Engineer: The target is a ribosomal protein/NADH dehydrogenase domain-containing protein from Kickxellaceae, possibly just one domain of it: MKIDKILSALESGLGATRLSPNISGLTLTLSQRTRASGARHFWREHLRRIQFANPALPITVNYPREPCPPKLDIQFANASVETISVSGMKSEDICKRLLEKSV

The starting binder is a nanobody, numbered sequentially along its chain: EVQLVESGGGVVQPGRSLRLSCAASGFTYDYYTDHWVRQAPGKGLEWIGNINSGGTTKYNPSLKSLVTISRDDSTNTLYLQMNSLRAEDTAIYYCARIEGPDYYDDDDDDLFISWGKGTLVTVSS

Backbone model:
Amino acid sequence: MKIDKILSALESGLGATRLSPNISGLTLTLSQRTRASGARHFWREHLRRIQFANPALPITVNYPREPCPPKLDIQFANASVETISVSGMKSEDICKRLLEKSV
Amino acid sequence: EVQLVESGGGVVQPGRSLRLSCAASGFTYDYYTDHWVRQAPGKGLEWIGNINSGGTTKYNPSLKSLVTISRDDSTNTLYLQMNSLRAEDTAIYYCARIEGPDYYDDDDDDLFISWGKGTLVTVSS
Repeated sequence: MKIDKILSALESGLGATRLSPNISGLTLTLSQRTRASGARHFWREHLRRIQFANPALPITVNYPREPCPPKLDIQFANASVETISVSGMKSEDICKRLLEKSV
Repeated sequence: EVQLVESGGGVVQPGRSLRLSCAASGFTYDYYTDHWVRQAPGKGLEWIGNINSGGTTKYNPSLKSLVTISRDDSTNTLYLQMNSLRAEDTAIYYCARIEGPDYYDDDDDDLFISWGKGTLVTVSS
């Protein structure tokens, strides 16, 4: 069945890994009206792998209608927040940048 | 794009029944299939079953006698009825919608998949 292939693809590959406890949350923002194919692919593929590998991790996707620059906010356990501008980035590179923050 | 929100999870006693809901909004495609998927602690994703836009259901053979999937089109709400719950049914339950013609097996790249955030069901004494 098609669903079996979809589920298998979410359980392995880039992003299908446990993040370090130093990351306490993720927020992805991308506009419905801004070209952000890398961020959209990241959302649908890599962020879902992270979600299912890290079921207790809060993950929020903001999807406003108004144009805005796409970004990934990484919340850390020490209450700091790092914002990554993901405009023009490939989905794989967004995911790798996030994984670099997971010590 | 479609947004999916699950509800109805919580702590329930073994042997009880529970109905989960999944509210759908924002969809624009005529053909879709709604799925329930669960993830037990420390386990992978397990497909429970689906219902297509025409109302035809399919189930995971191992769960078929324990679950019923339905949809109320007037409220755009998908349901999962679970009966005789056991400790092994403890999991995060997700709904997912796959938009697009279900008859194409040779081009999975055309499918739009939306996932909810999940609702936790804990079956405990």

Where do they meet?

Analyst: All structures and binding effects here are computational predictions, with no experimental measurements behind them. The binder's framework residues Val37, Gln39, Leu45, Trp47, Tyr94 and Trp115 cover a largely hydrophobic patch around target Ile3, Leu7, Leu10 and Phe52. His35 in CDR1 rests on target Ile3, and Leu111 in CDR3 on target Lys2.

Engineer: If we give the binder serine in place of Tyr29, aspartate in place of Tyr104 and valine in place of Ile113, do we lose affinity?

Analyst: No, predicted affinity is kept. Position 29 makes no lasting contact, while 104 and 113 still only graze target Lys2 and Ile6, respectively. Binder Ile98 picks up target Ile6. Only improvements carry forward, so the starting design remains the parent.

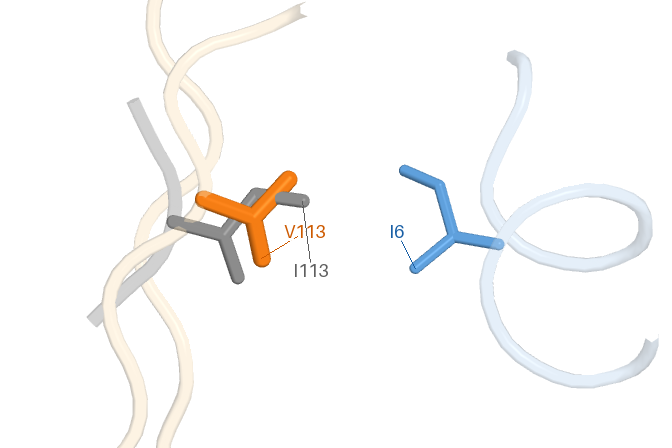
Valine in place of Ile113 near target Ile6, with the old side chain gray, the new one orange and the target blue. These views use one predicted model apiece and draw its polar contacts as dashes; a bond that most other predictions lack is treated as absent in the text.

Engineer: Would I regret ordering tryptophan in place of Tyr104 with glutamine in place of Leu111?

Analyst: Probably; predicted binding gets worse. The candidate has no reliable placement on the target. Polar glutamine may sacrifice leucine's packing against target Lys2, but the tryptophan could also be responsible.

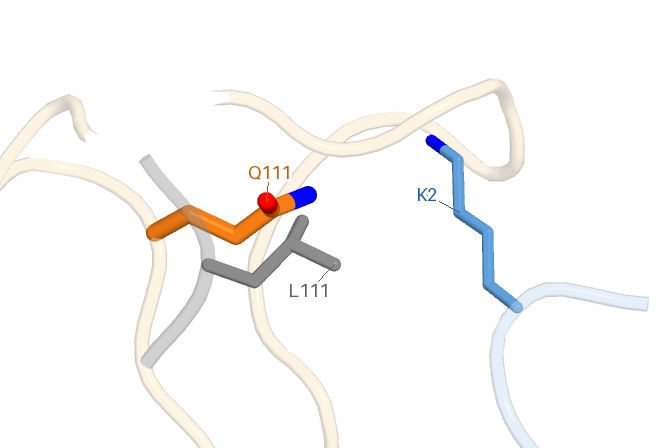
Glutamine in place of Leu111 near target Lys2, overlaid on the parent's pose.

Engineer: True or false: with glutamate in place of Asp108, it no longer binds as well as the parent.

Analyst: False; it is predicted to bind about as well. Neither acid holds on to the target. Elsewhere, binder Ile98 gains target Ile3 and Ile6, and binder Leu111 also reaches that Ile6, without evident benefit.

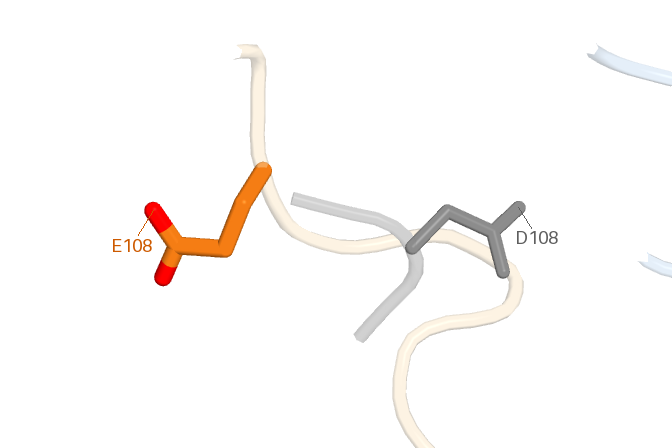
Glutamate in place of Asp108, with the parent overlaid on the new pose.

Engineer: If we put serines in place of Thr28 and Tyr29, do we lose affinity?

Analyst: No, computed affinity holds. These CDR1 positions have no stable target contact before or after, which may explain their tolerance. Binder Ile98 gains packing against target Lys2, Ile3 and Ile6, but the parent stays.

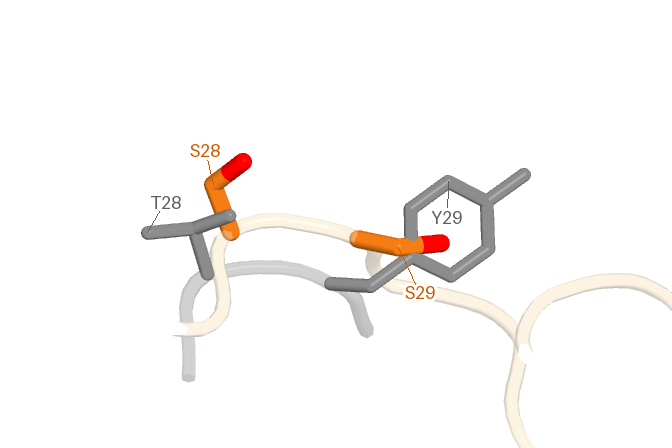
Serines in place of binder Thr28 and Tyr29.

Engineer: Is aspartate in place of Tyr103 something I'd regret ordering?

Analyst: Not really; expected binding is essentially unchanged. Aspartate, like tyrosine, only brushes target Lys2 despite their opposite charges. New contacts elsewhere, including a salt bridge from binder Glu1 to target Arg44, bring no net advantage.

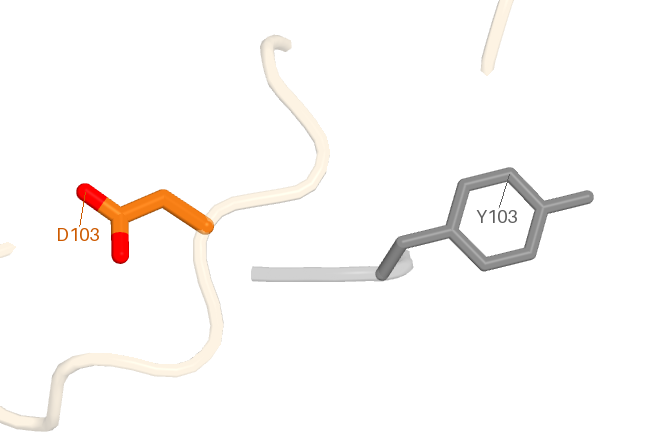
Aspartate in place of Tyr103, with the parent overlaid on the new pose.

Engineer: True or false: glutamate in place of Asp102 weakens binding.

Analyst: True, it is predicted to bind less well, and its pose becomes uncertain. Asp102 has no persistent target contact, so the contacts don't explain why one extra methylene matters.

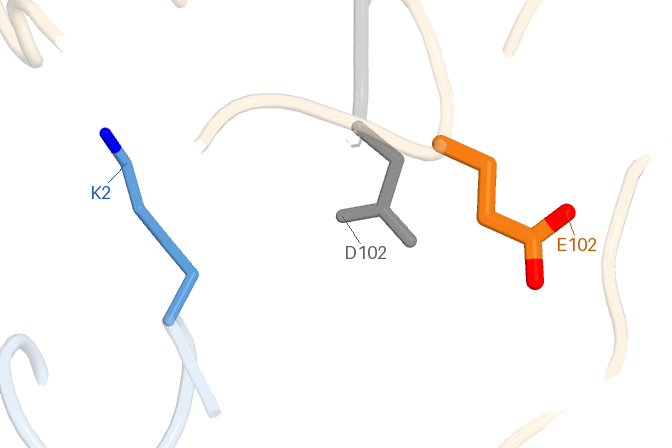
Glutamate in place of Asp102, shown with target Lys2.

Engineer: With asparagine in place of Asp109 and isoleucine in place of Leu111, do we lose affinity?

Analyst: No, we gain predicted affinity, and this candidate becomes the parent. Ile111 keeps leucine's contact with target Lys2 and adds Ile6, while position 109 remains unengaged. Branching closer to the backbone may suit this helical surface, though removing the charge at 109 could also contribute.

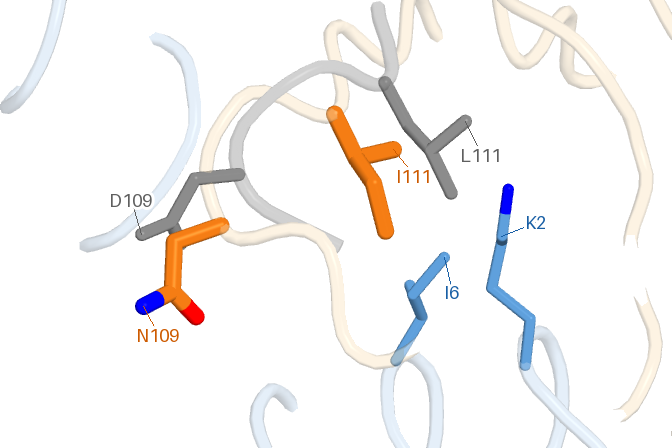
Isoleucine in place of Leu111 and asparagine in place of Asp109, with target Lys2 and Ile6.

Engineer: Would I regret leucine in place of Tyr104, tryptophan in place of Asp107 and arginine in place of Ile111?

Analyst: Probably; modelled binding gets worse, and no dependable pose emerges. Arginine would bring positive charge beside target Lys2, where isoleucine supplies nonpolar packing. That is a plausible cause, but the three substitutions aren't separated.

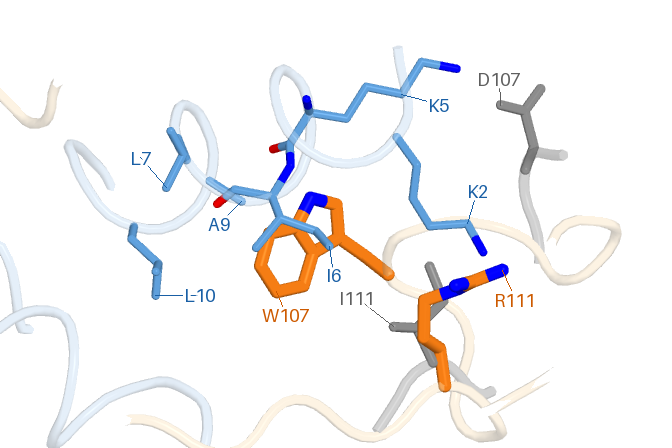
Tryptophan in place of Asp107 and arginine in place of Ile111, overlaid on the parent's pose, with target residues including Lys2, Ile6 and Leu10.

Engineer: True or false: with phenylalanine in place of His35, glutamate in place of Phe112 and threonine in place of Ile113, it falls short of the parent.

Analyst: True, predicted binding is weaker, with no trustworthy pose. The original residues lie against target Ile3, Arg44 and Ile6, respectively, so three packing contacts are at stake together. Glutamate's potential attraction to the arginine doesn't rescue the combination.

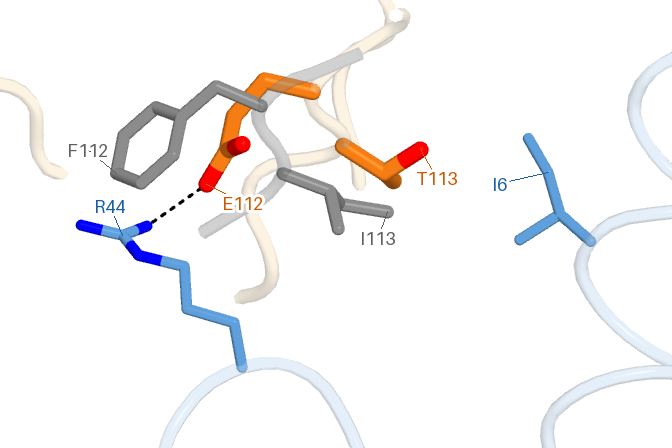
Threonine in place of Ile113 and glutamate in place of Phe112, with target Ile6 and Arg44.

Engineer: If we put tryptophans in place of Pro101 and Asp106, do we lose affinity?

Analyst: Yes, predicted affinity falls. Pro101's backbone hydrogen bond to target Lys2 disappears, and neither tryptophan finds a lasting contact. Proline's rigidity may help position that stretch of CDR3.

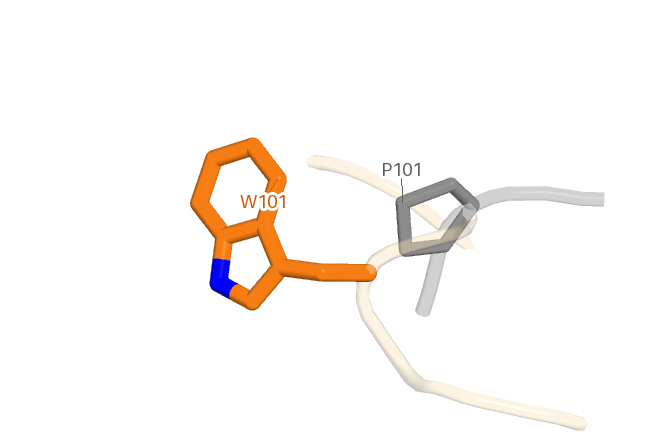
Tryptophan in place of Pro101, with the parent overlaid on the new pose.

Engineer: Would I regret ordering leucine in place of Ile98, tyrosine in place of Phe112 and leucine in place of Ile113?

Analyst: No, predicted binding improves greatly, and all three enter the parent. Leu113 spans target Ile3 and Ile6, where isoleucine reaches only Ile6, and Tyr112 keeps a ring against target Arg44. Position 98 trades packing on target Ile6 for a glancing contact with Lys2, and binder Leu45 loses target Leu10. Broader hydrophobic coverage from 113 may outweigh those losses, but no candidate isolates it.

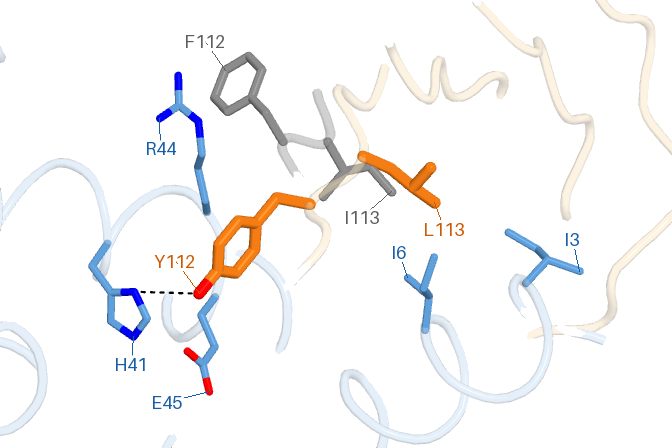
Leucine in place of Ile113 and tyrosine in place of Phe112, with target residues including Ile3, Ile6 and Arg44.

Engineer: True or false: aspartate in place of His35 with tryptophan in place of Asp106 weakens binding.

Analyst: True, it is predicted to bind far less well, and it cannot be placed with confidence. His35 sits on hydrophobic target Ile3, probably a poor neighbor for a carboxylate, whereas Asp106 only skims target Lys2.

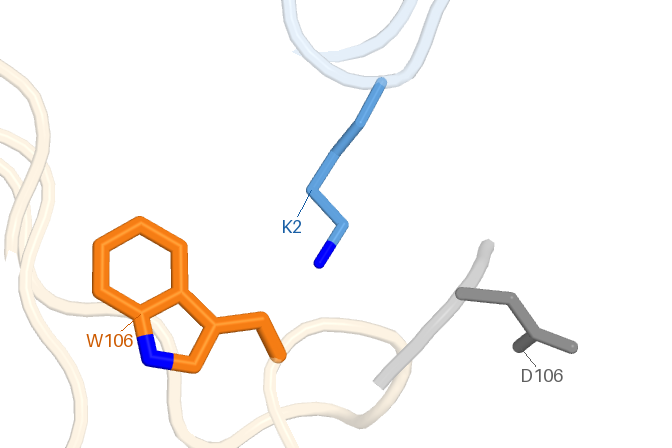
Tryptophan in place of Asp106 near target Lys2, overlaid on the parent's pose.

Engineer: If we just put alanine in place of His35, do we lose affinity?

Analyst: Yes, computed affinity falls sharply, again without a reliable pose. This isolates position 35. A methyl group probably cannot fill the space that histidine's ring occupies against target Ile3.

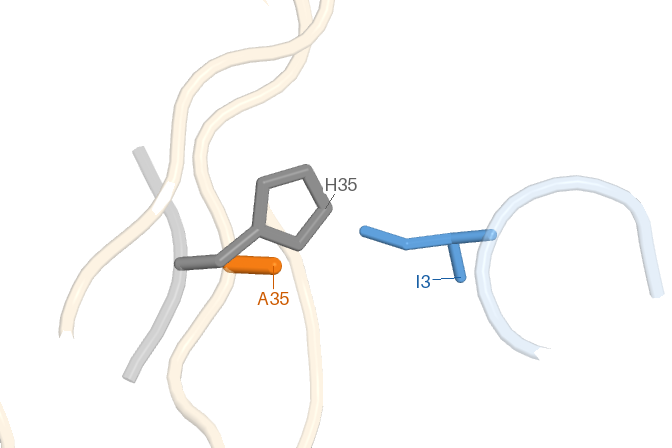
Alanine in place of His35, beside target Ile3.

Engineer: Would I regret lysine in place of Asp106 with tyrosine in place of Asp107?

Analyst: Not really; predicted binding is about the same, so the parent stays. Only Asp106's faint contact with target Lys2 is lost, and neither new residue engages. That may be why even a charge reversal is tolerated.

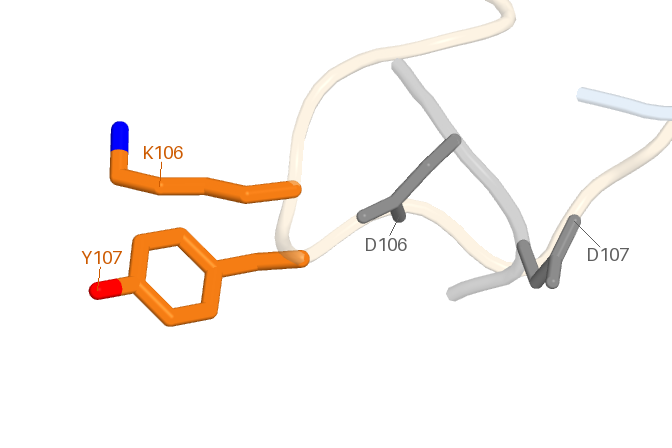
Lysine in place of Asp106 and tyrosine in place of Asp107, with the parent overlaid on the new pose.

Engineer: True or false: with alanine in place of Tyr104, asparagine in place of Asp105 and leucine in place of Tyr112, it no longer matches the parent.

Analyst: True, modelled binding is far weaker. The backbone hydrogen bond that Tyr104 makes to target Lys2 in this parent is gone, and Leu112 scarcely reaches target Arg44. Position 105 stays unengaged. A flat ring probably fits against arginine better than leucine does, though the effects are mixed together.

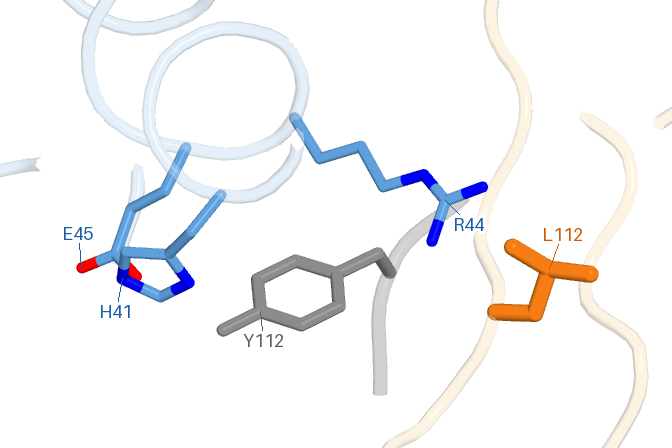
Leucine in place of Tyr112, with target His41, Arg44 and Glu45.

Engineer: If we put arginine in place of Tyr104, do we lose affinity?

Analyst: No, we gain it in the prediction, and this becomes the parent. The backbone hydrogen bond to target Lys2 is lost and arginine finds no stable partner on the target, so the contacts don't explain the gain. It does suggest that losing this bond is not what hurts the previous candidate.

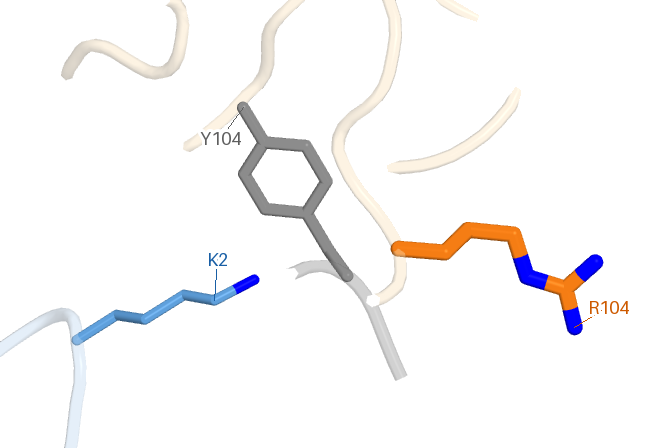
Arginine in place of Tyr104, shown with target Lys2.

Engineer: Is tyrosine in place of Ile111 something I'd regret ordering?

Analyst: Probably; predicted binding gets much worse. Tyrosine touches target Lys2 and Ile6, where this parent's isoleucine touches only Lys2, and binder Leu45 and Trp115 gain contacts too. However, binder Tyr112, Leu113 and Glu1 lose their packing against target Arg44, Ile3 and Trp43, respectively. The bulky ring may shift the binder away from more valuable contacts.

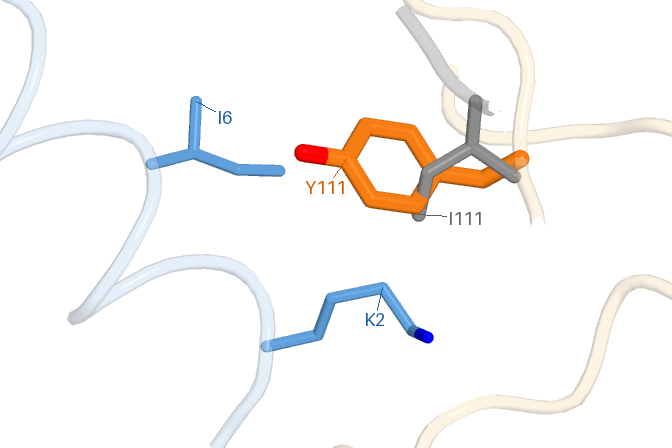
Tyrosine in place of Ile111, with target Lys2 and Ile6.

Engineer: True or false: glutamate in place of Asp30, tyrosine in place of Ile111 and threonine in place of Tyr112 together weaken binding.

Analyst: True, expected binding is far weaker. Tyr111, already costly alone, again meets target Lys2 and Ile6, while the short Thr112 hardly reaches target Arg44. Position 30 remains unengaged, and new packing between binder Leu98 and target Lys2 doesn't compensate.

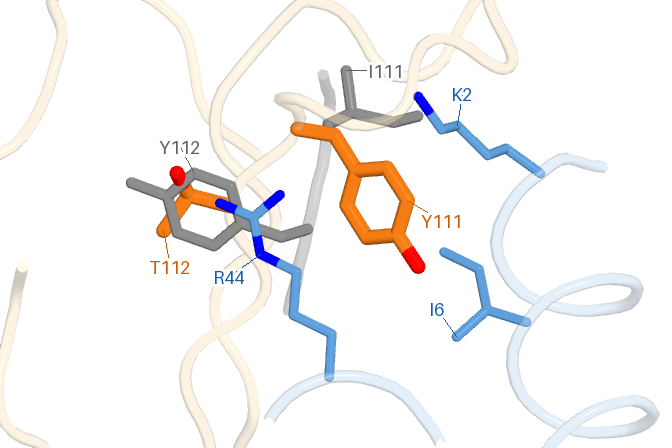
Tyrosine in place of Ile111 and threonine in place of Tyr112 near target Lys2, Ile6 and Arg44, with the parent overlaid on the new pose.

Engineer: With threonine in place of Asp105 and histidine in place of Tyr112, do we lose affinity?

Analyst: No, predicted affinity is kept, and the parent stays. Position 105 still has no lasting contact. Histidine preserves the packing against target Arg44, supporting the idea that a flat ring is what matters there.

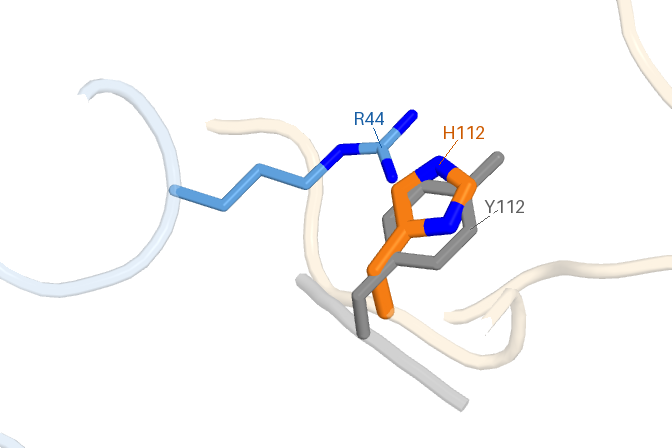
Histidine in place of Tyr112, beside target Arg44.

Engineer: Which design is best overall?

Analyst: The one carrying Leu98, Arg104, Asn109, Ile111, Tyr112 and Leu113. It is predicted to bind far better than the start, with moderate confidence in its interface: EVQLVESGGGVVQPGRSLRLSCAASGFTYDYYTDHWVRQAPGKGLEWIGNINSGGTTKYNPSLKSLVTISRDDSTNTLYLQMNSLRAEDTAIYYCARLEGPDYRDDDDNDIYLSWGKGTLVTVSS

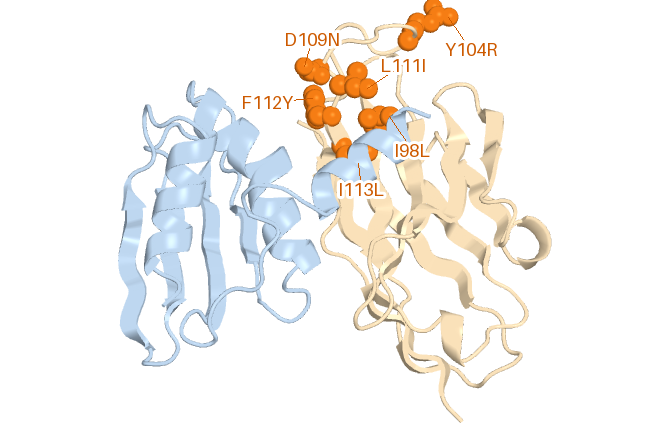
The whole final complex, with the target pale blue, the binder pale orange and side chains that differ from the start as orange spheres.

Engineer: So what does this target want from a binder?

Analyst: The predictions favor medium-sized aliphatic side chains along the target's N-terminal helix. In the final model, binder Ile111 meets target Lys2, Leu98 meets target Ile6, and Leu113 spans target Ile3 and Ile6, though their individual contributions are unresolved. They also favor keeping histidine at 35 against target Ile3 and an aromatic ring at 112 against target Arg44. Arginine at 104 helps without a steady contact.

The unchanged framework carries much of the rest. Val37, Leu45, Trp47, Tyr94 and Trp115 cover target Ile3, Leu7, Leu10 and Phe52, with hydrogen bonds from Gln39 to the backbone of target Phe52 and from Leu45's backbone to target Glu11. Binder Glu1 forms a salt bridge with target Arg44.

The predictions argue most clearly against alanine at 35 and tyrosine at 111. On the weaker evidence of combined substitutions, they also disfavor aspartate or phenylalanine at 35, glutamine or arginine at 111, losing the ring at 112 and tryptophan at 101. Asp102 is worth keeping too, since even glutamate there lowers predicted binding.